Client: The target is ADP-ribosylation factor 1 from a flowering plant: MGLTFTKLFSRLFAKKEMRILMVGLDAAGKTTILYKLKLGEIVTTIPTIGFNVETVEYKNISFTVWDVGGQDKIRPLWRHYFQNTQGLIFVVDSNDRERVVEARDELHRMLNEDELRDAVLLVFANKQDLPNAMNAAEITDKLGLHSLRQRHWYIQSTCATSGEGLYEGLDWLSNNIASKA

The starting minibinder is: QEYEENMRKYIALADDPAAFMEVNRLQELYKRAVRAGDKAEALRYLRILRDRYPQFRKAYDRFIAELEAQQ

In silico complex, binder last:
Amino acid sequence: MGLTFTKLFSRLFAKKEMRILMVGLDAAGKTTILYKLKLGEIVTTIPTIGFNVETVEYKNISFTVWDVGGQDKIRPLWRHYFQNTQGLIFVVDSNDRERVVEARDELHRMLNEDELRDAVLLVFANKQDLPNAMNAAEITDKLGLHSLRQRHWYIQSTCATSGEGLYEGLDWLSNNIASKA
Amino acid sequence: QEYEENMRKYIALADDPAAFMEVNRLQELYKRAVRAGDKAEALRYLRILRDRYPQFRKAYDRFIAELEAQQ
Repeated sequence: MGLTFTKLFSRLFAKKEMRILMVGLDAAGKTTILYKLKLGEIVTTIPTIGFNVETVEYKNISFTVWDVGGQDKIRPLWRHYFQNTQGLIFVVDSNDRERVVEARDELHRMLNEDELRDAVLLVFANKQDLPNAMNAAEITDKLGLHSLRQRHWYIQSTCATSGEGLYEGLDWLSNNIASKA
Repeated sequence: QEYEENMRKYIALADDPAAFMEVNRLQELYKRAVRAGDKAEALRYLRILRDRYPQFRKAYDRFIAELEAQQ
């Protein structure tokens, strides 16, 4: 796993500039994924005012992370982060059947933004280690991914705490972000 | 109570998109400086935030005091 991430980052580093958004409802596992990928140290206790957005830069790659949902007044700020985005990672809690419809609605609302039209979509169906988790096929159906006609997308089952699935998903992302230099 | 008051002020700031983006950008730079261990740079950004956004002065003064107390 560690050697594999080194090779993945070497491939991503060869690209000129890469901006990746990682979003999802709260508690979907986004912070755990960032720690597992060793993409810098995100300190969740650094005091700030208001909307919590974390940007992690590693070489030529920028990861920007926030929770979707919440108050409509802060959504205009999200558009600032949509510009020049090559990849969108949507993290969903596969065990949270009560909120999967909310996750679907937030995903599709975001995909309707003009600034994201060229971004490829990677879905992490996270928490697959839990006994009652929806599998990737169920998540695909519940999120309505087959209805995306003009979007290049992929779904990857993950367990962020073990790191399982993270390389495979990011490998797909690195191979499918527009290759023009 | 202070958290709730600050959140209301933050949401109201969204009606001025340029100021809203500036606050969020400066807070990102402040956090990046903290993670890098650059206390002086982090304090610089907090002081800019405090001076430019007096509606948040009480909170930023507290963040400054807490950071200054660290060794």

Consultant: The structures and binding effects here are all predictions, so experiments might show something different.

Client: Binder Phe63 rests against target Pro47, Thr48 and Ile49. Does F63V make a better or a worse binder?

Consultant: A worse one, by prediction. No reliable bound arrangement emerges, so I can only infer that valine is too small to cover that loop.

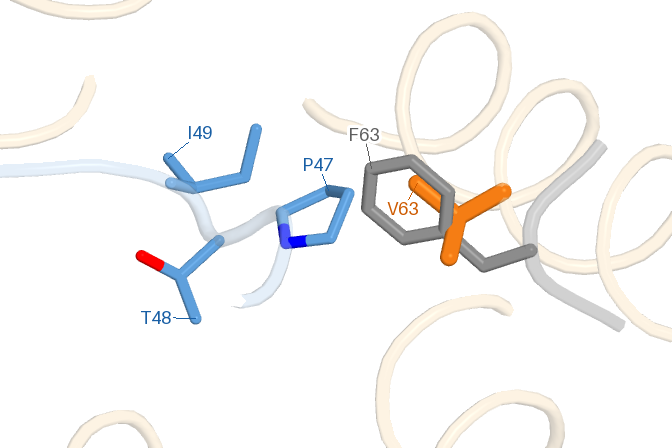
F63V beside target Pro47, Thr48 and Ile49, with the old side chain gray, the new one orange and target residues blue. The close-ups each come from a single predicted structure, whose polar contacts are dashed; the discussion ignores those that don't recur across predictions.

Client: Binder Glu28 touches and hydrogen-bonds to target Tyr81. Does E28N improve binding?

Consultant: Yes, predicted binding goes up, and this becomes the parent sequence for the next step. Asn28 lies against target Glu54, where losing a negative charge probably eases repulsion. Binder Pro17 also reaches target His80, while binder Asp15 loses its salt bridge to target Lys73.

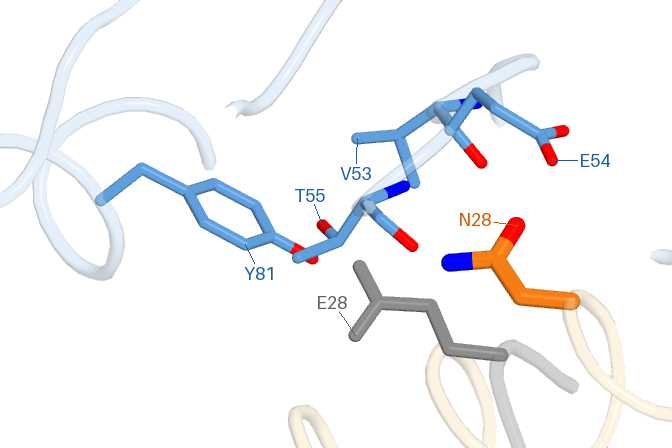
E28N with target Val53, Glu54, Thr55 and Tyr81.

Client: With binder Asn28 against target Glu54, is N28Y an upgrade?

Consultant: No, a predicted downgrade, so Asn28 stays. Tyr28 meets target Thr55 instead, and binder Arg32 loses its hydrogen bond to that residue's backbone. The ring may be too bulky beside this strand.

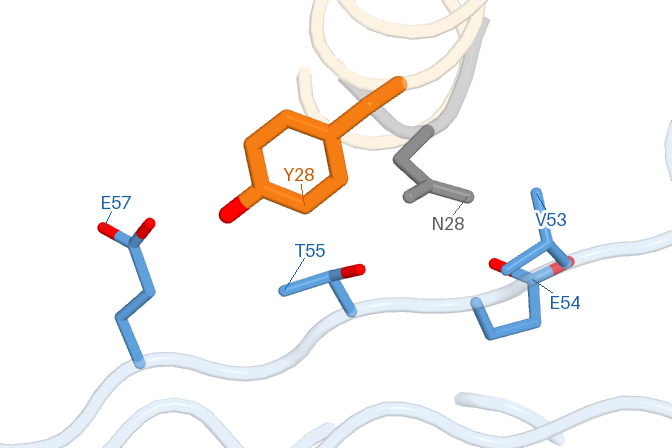
N28Y with target Val53, Glu54, Thr55 and Glu57.

Client: Binder Arg35 touches target Val43 and forms a salt bridge with Glu54. Compared with the parent sequence, does R35V improve binding?

Consultant: Yes, modelled binding improves, and the substitution is kept. Val35 sits against target Glu41, while binder Asn28 and Arg32 gain hydrogen bonds to the backbones of target Thr55 and Glu41, respectively. A shorter side chain may let its neighbours settle, outweighing the lost salt bridge.

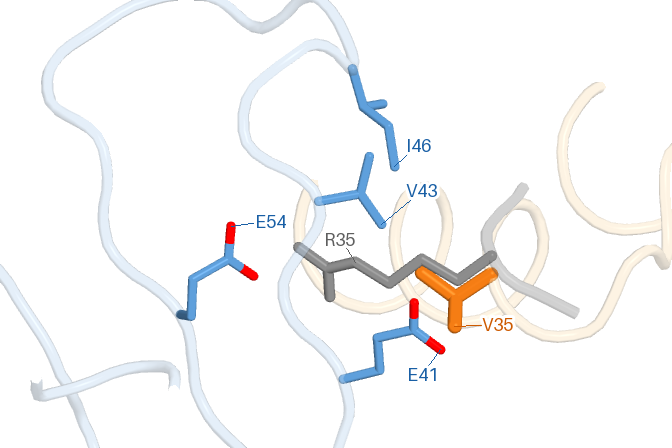
R35V with target Glu41, Val43, Ile46 and Glu54.

Client: Binder Gln27 lies along target Thr48 and Ile49, hydrogen-bonding to the latter's backbone. Does the Q27R variant bind more tightly?

Consultant: No, it is predicted to bind far less tightly. Arg27 bonds to target Thr48 and the backbones of Ile49 and Phe51, but binder Lys31 loses its bond to the target's Val53 backbone. The longer, charged side chain may disturb that neighbour.

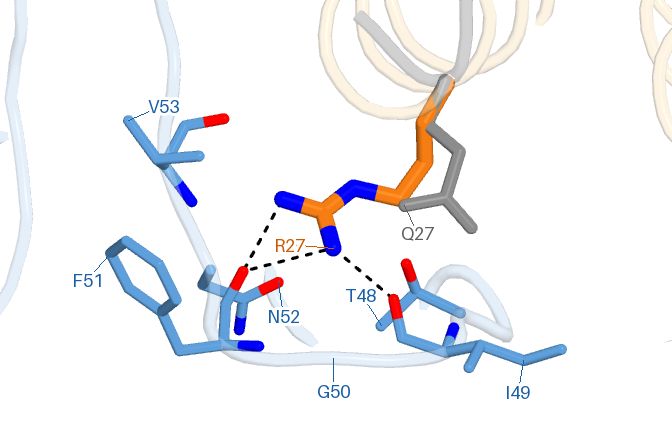
Q27R with target residues Thr48 through Val53.

Client: Binder Lys31 touches target Ile46 and Thr48, bonds to the Val53 backbone and pairs with Glu54. True or false: K31A boosts affinity.

Consultant: False; computed affinity falls sharply. Ala31 reaches only target Ile46. Losing both the hydrogen bond and the salt bridge is the likely cost.

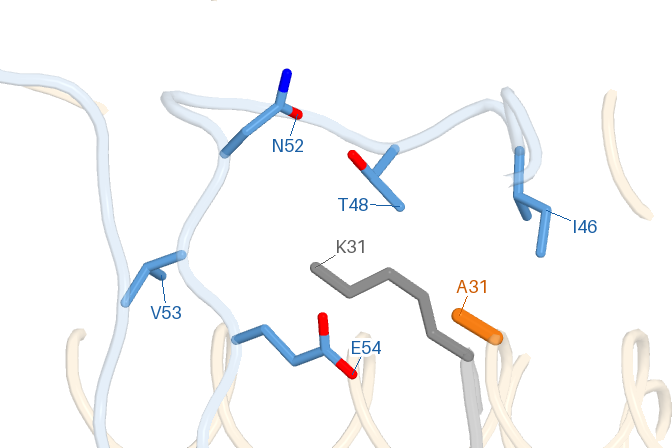
K31A with target Ile46, Thr48, Val53 and Glu54.

Client: Binder Tyr30 leans on target Ile46 and bonds to the Pro47 backbone. Is the binder better or worse with Y30F?

Consultant: Far worse, in the prediction. Phe30 still meets target Ile46 but lacks the hydroxyl, suggesting that tyrosine's hydrogen bond is an important anchor on this loop.

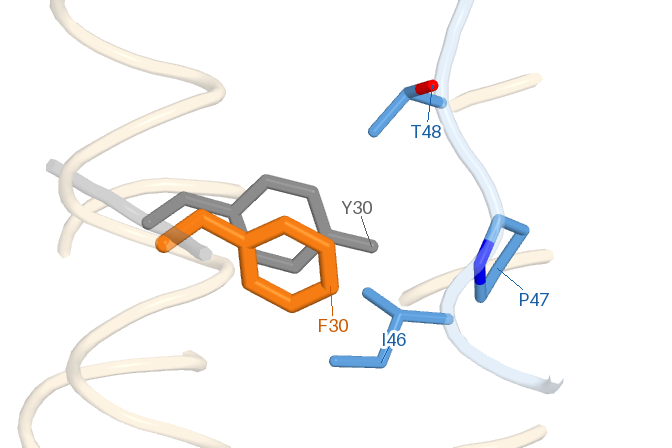
Y30F with target Ile46, Pro47 and Thr48.

Client: Binder Ala14 grazes target Leu77 and His80, binder Val23 has no lasting contact, and binder Tyr60 touches target Ile49. Does A14G/V23F/Y60F bind better?

Consultant: Yes, predicted binding rises, and all three join the parent sequence. The Gly14 backbone hydrogen-bonds to target His80, and both Phe23 and Phe60 touch target Ile49. A closer backbone approach or fuller hydrophobic cover could explain the gain, but no single substitution can take the credit.

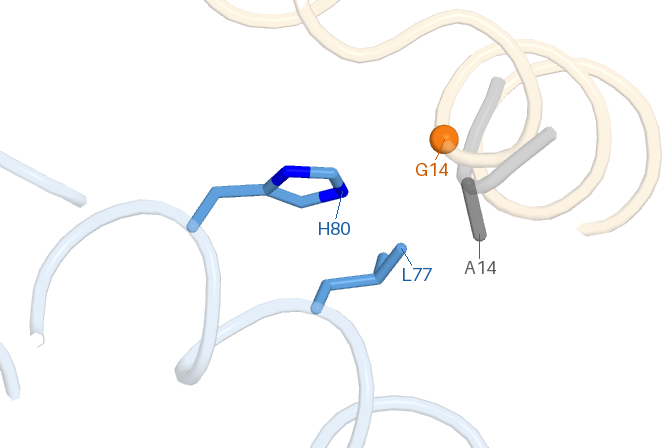
A14G with target Leu77 and His80.

Client: Binder Tyr10 covers target Ile49, Gly50, Phe51 and Leu77. Binder Phe20 meets target Leu77 and His80, and binder Ala59 meets target Ile49. Is Y10H/F20L/A59I an upgrade?

Consultant: No, a large predicted downgrade, with no dependable placement on the target. Shrinking two aromatic side chains may weaken the packing, or Ile59 may crowd it, but these effects cannot be separated.

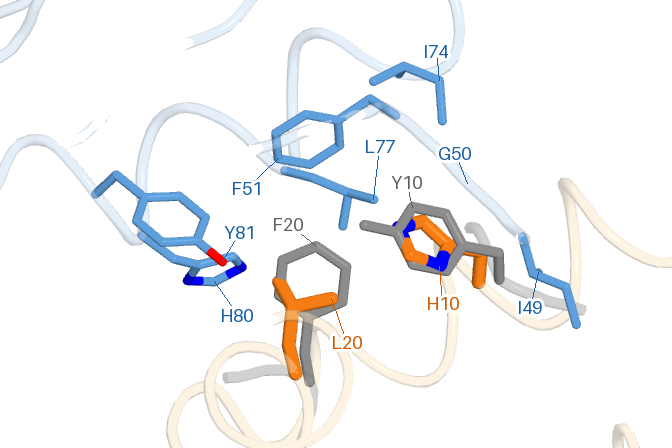
Y10H/F20L with target Ile49, Gly50, Phe51, Leu77 and His80.

Client: Binder Met21 touches target His80 and Tyr81, while binder Phe23 and Phe56 touch target Ile49. Does M21F/F23L/F56L improve on the parent sequence?

Consultant: No, modelled binding declines steeply. Phe21 and Leu56 keep those partners, but Leu23 loses its contact, and binder Asn28 lets go of target Thr55. Thinner cover around target Ile49 may contribute.

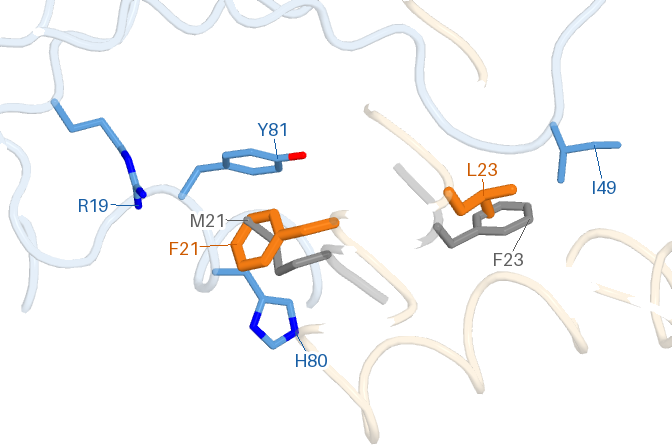
M21F/F23L with target Arg19, Ile49, His80 and Tyr81.

Client: Binder Phe20 sits against target Leu77 and His80. Does the F20Y variant bind more tightly?

Consultant: No, about as tightly by prediction, so Phe20 stays. Tyr20 keeps both contacts and bonds to the target's Leu77 backbone, while binder Gly14 loses its bond to target His80. The changes may cancel.

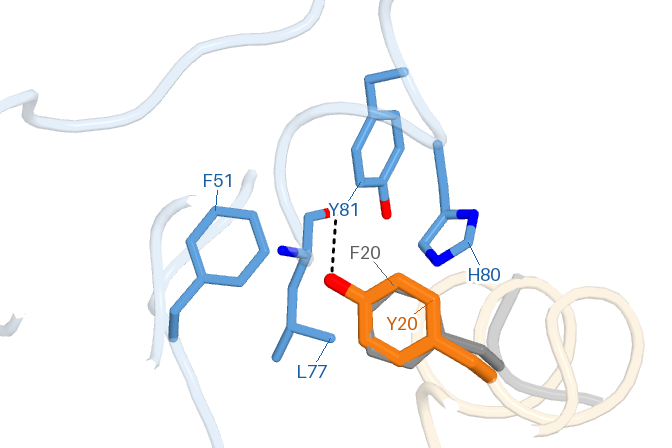
F20Y with target Phe51, Leu77, His80 and Tyr81.

Client: Binder Ile11 touches target Lys73 and Ile74, binder Gly14 bonds to target His80, and binder Val35 touches target Glu41 and Val43. True or false: I11L/G14A/V35R raises affinity.

Consultant: False; expected affinity drops greatly. Leu11 trades target Ile74 for Leu77, and Ala14 keeps the backbone bond. Arg35 regains its salt bridge to target Glu54, but binder Lys31 loses its packing there and binder Arg32 its bond to target Glu41. That reverses gains seen with R35V, so arginine may crowd its neighbours, though the other substitutions could also matter.

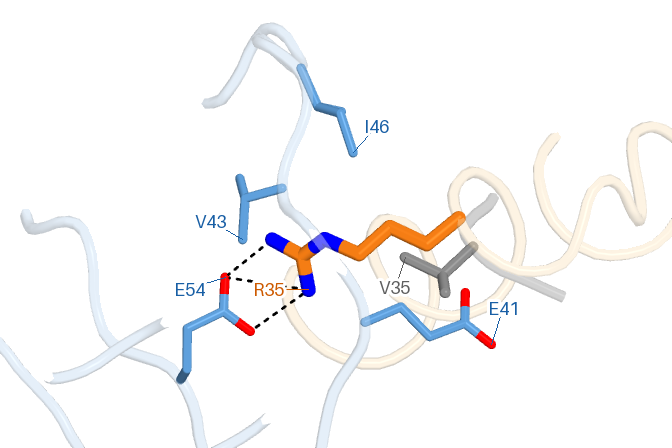
V35R with target Glu41, Val43, Ile46 and Glu54.

Client: Binder Gln27 still touches target Ile49 and bonds to its backbone. Does Q27M give a better or a worse binder?

Consultant: A far worse one, as modelled. Met27 touches target Thr48 but cannot replace the hydrogen bond. Together with Q27R, this suggests the site needs both glutamine's polarity and its modest size.

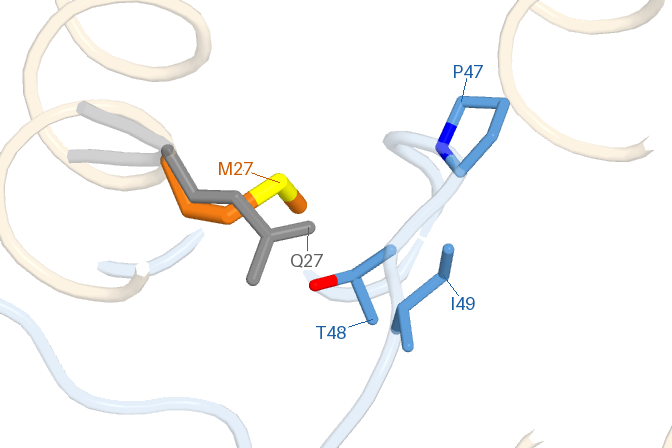
Q27M with target Pro47, Thr48 and Ile49.

Client: Binder Phe23 touches target Ile49, and binder Asn28 bonds to the target's Thr55 backbone. Binder Arg32 bonds to the target's Glu41 backbone and pairs with Glu54. Does F23L/N28T/R32N help binding?

Consultant: No, it is predicted to bind much worse. Leu23 only brushes target Ile49, Thr28 skims the target strand from Val53 to Thr55, and Asn32 has no stable partner. Several supports probably weaken together.

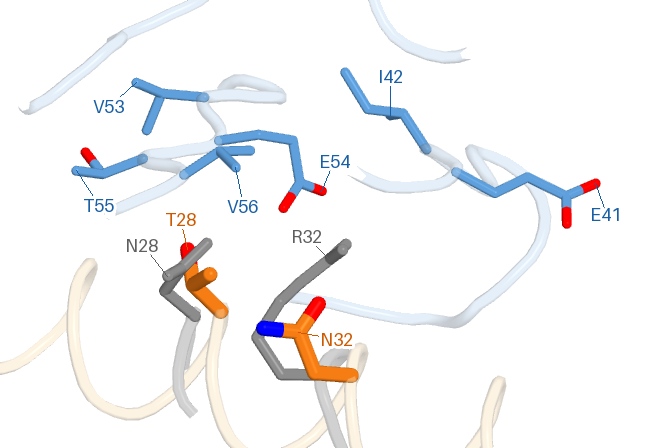
N28T/R32N with target Glu41, Val53, Glu54 and Thr55.

Client: Binder Ala59 touches target Ile49. Is A59G an upgrade?

Consultant: No, more of a predicted sidegrade, so Ala59 stays. Gly59 hardly reaches target Ile49, suggesting that the methyl group adds little.

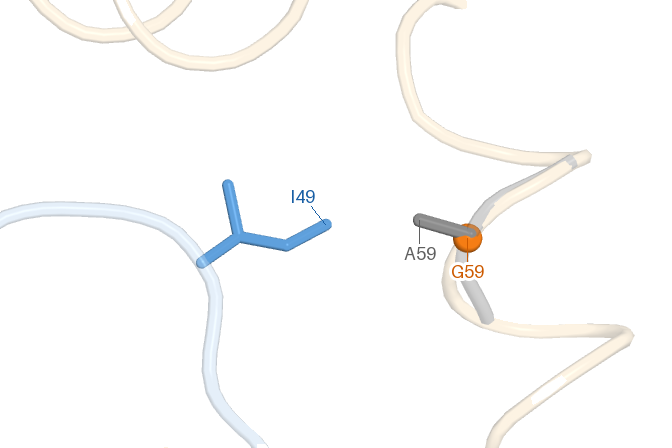
A59G with target Ile49.

Client: Binder Phe20 rests on target Leu77 and His80. Does F20M improve binding over the parent sequence?

Consultant: No, computed binding declines. Met20 keeps both partners, but binder Gly14 and Met21 lose contacts with target His80. Since tyrosine is tolerated, a rigid ring may hold this patch together better than a flexible chain.

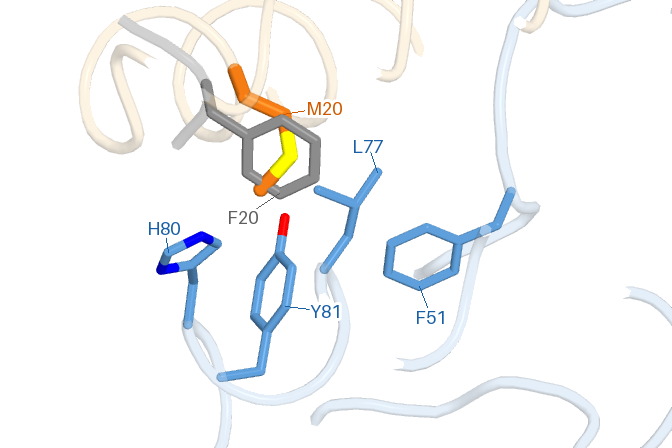
F20M with target Phe51, Leu77, His80 and Tyr81.

Client: Which design is best overall?

Consultant: The one carrying A14G/V23F/E28N/R35V/Y60F, which has a confidently modelled interface and is predicted to bind far better than the start: QEYEENMRKYIALGDDPAAFMEFNRLQNLYKRAVVAGDKAEALRYLRILRDRYPQFRKAFDRFIAELEAQQ

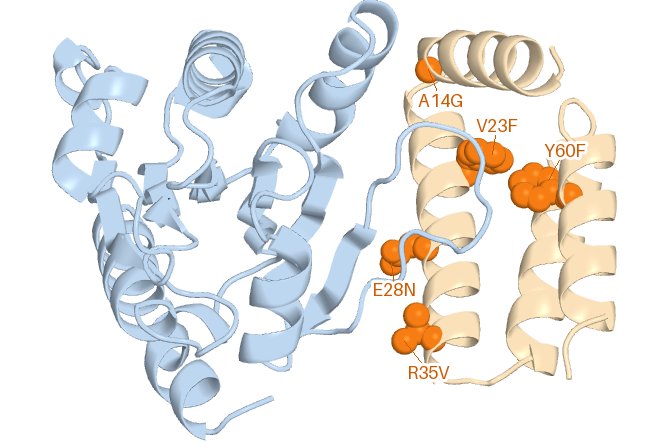
The final complex, with the target pale blue, the binder pale orange and side chains that differ from the start as orange spheres.

Client: What does this target want from a binder?

Consultant: The predictions favor hydrophobic cover around target Ile49, supplied by binder Tyr10, Phe23, Phe56, Phe60 and Phe63. They also favor hydrogen bonds to the same loop's backbone from binder Gln27, Tyr30 and Lys31, with the lysine also pairing with target Glu54.

Near target Glu41, Glu54 and Thr55, they prefer a small neutral amide at binder position 28 and a compact valine at 35, alongside Arg32. Against target Leu77 and His80, they favor an aromatic ring at binder position 20. Binder Gly14 fits there too, though it is never changed alone.

They argue against removing the hydrogen bonds to the loop backbone, shrinking binder Phe63, putting an acid or a bulky ring at binder position 28, or placing arginine at 27 or 35, where its added bonds appear to come at its neighbours' expense.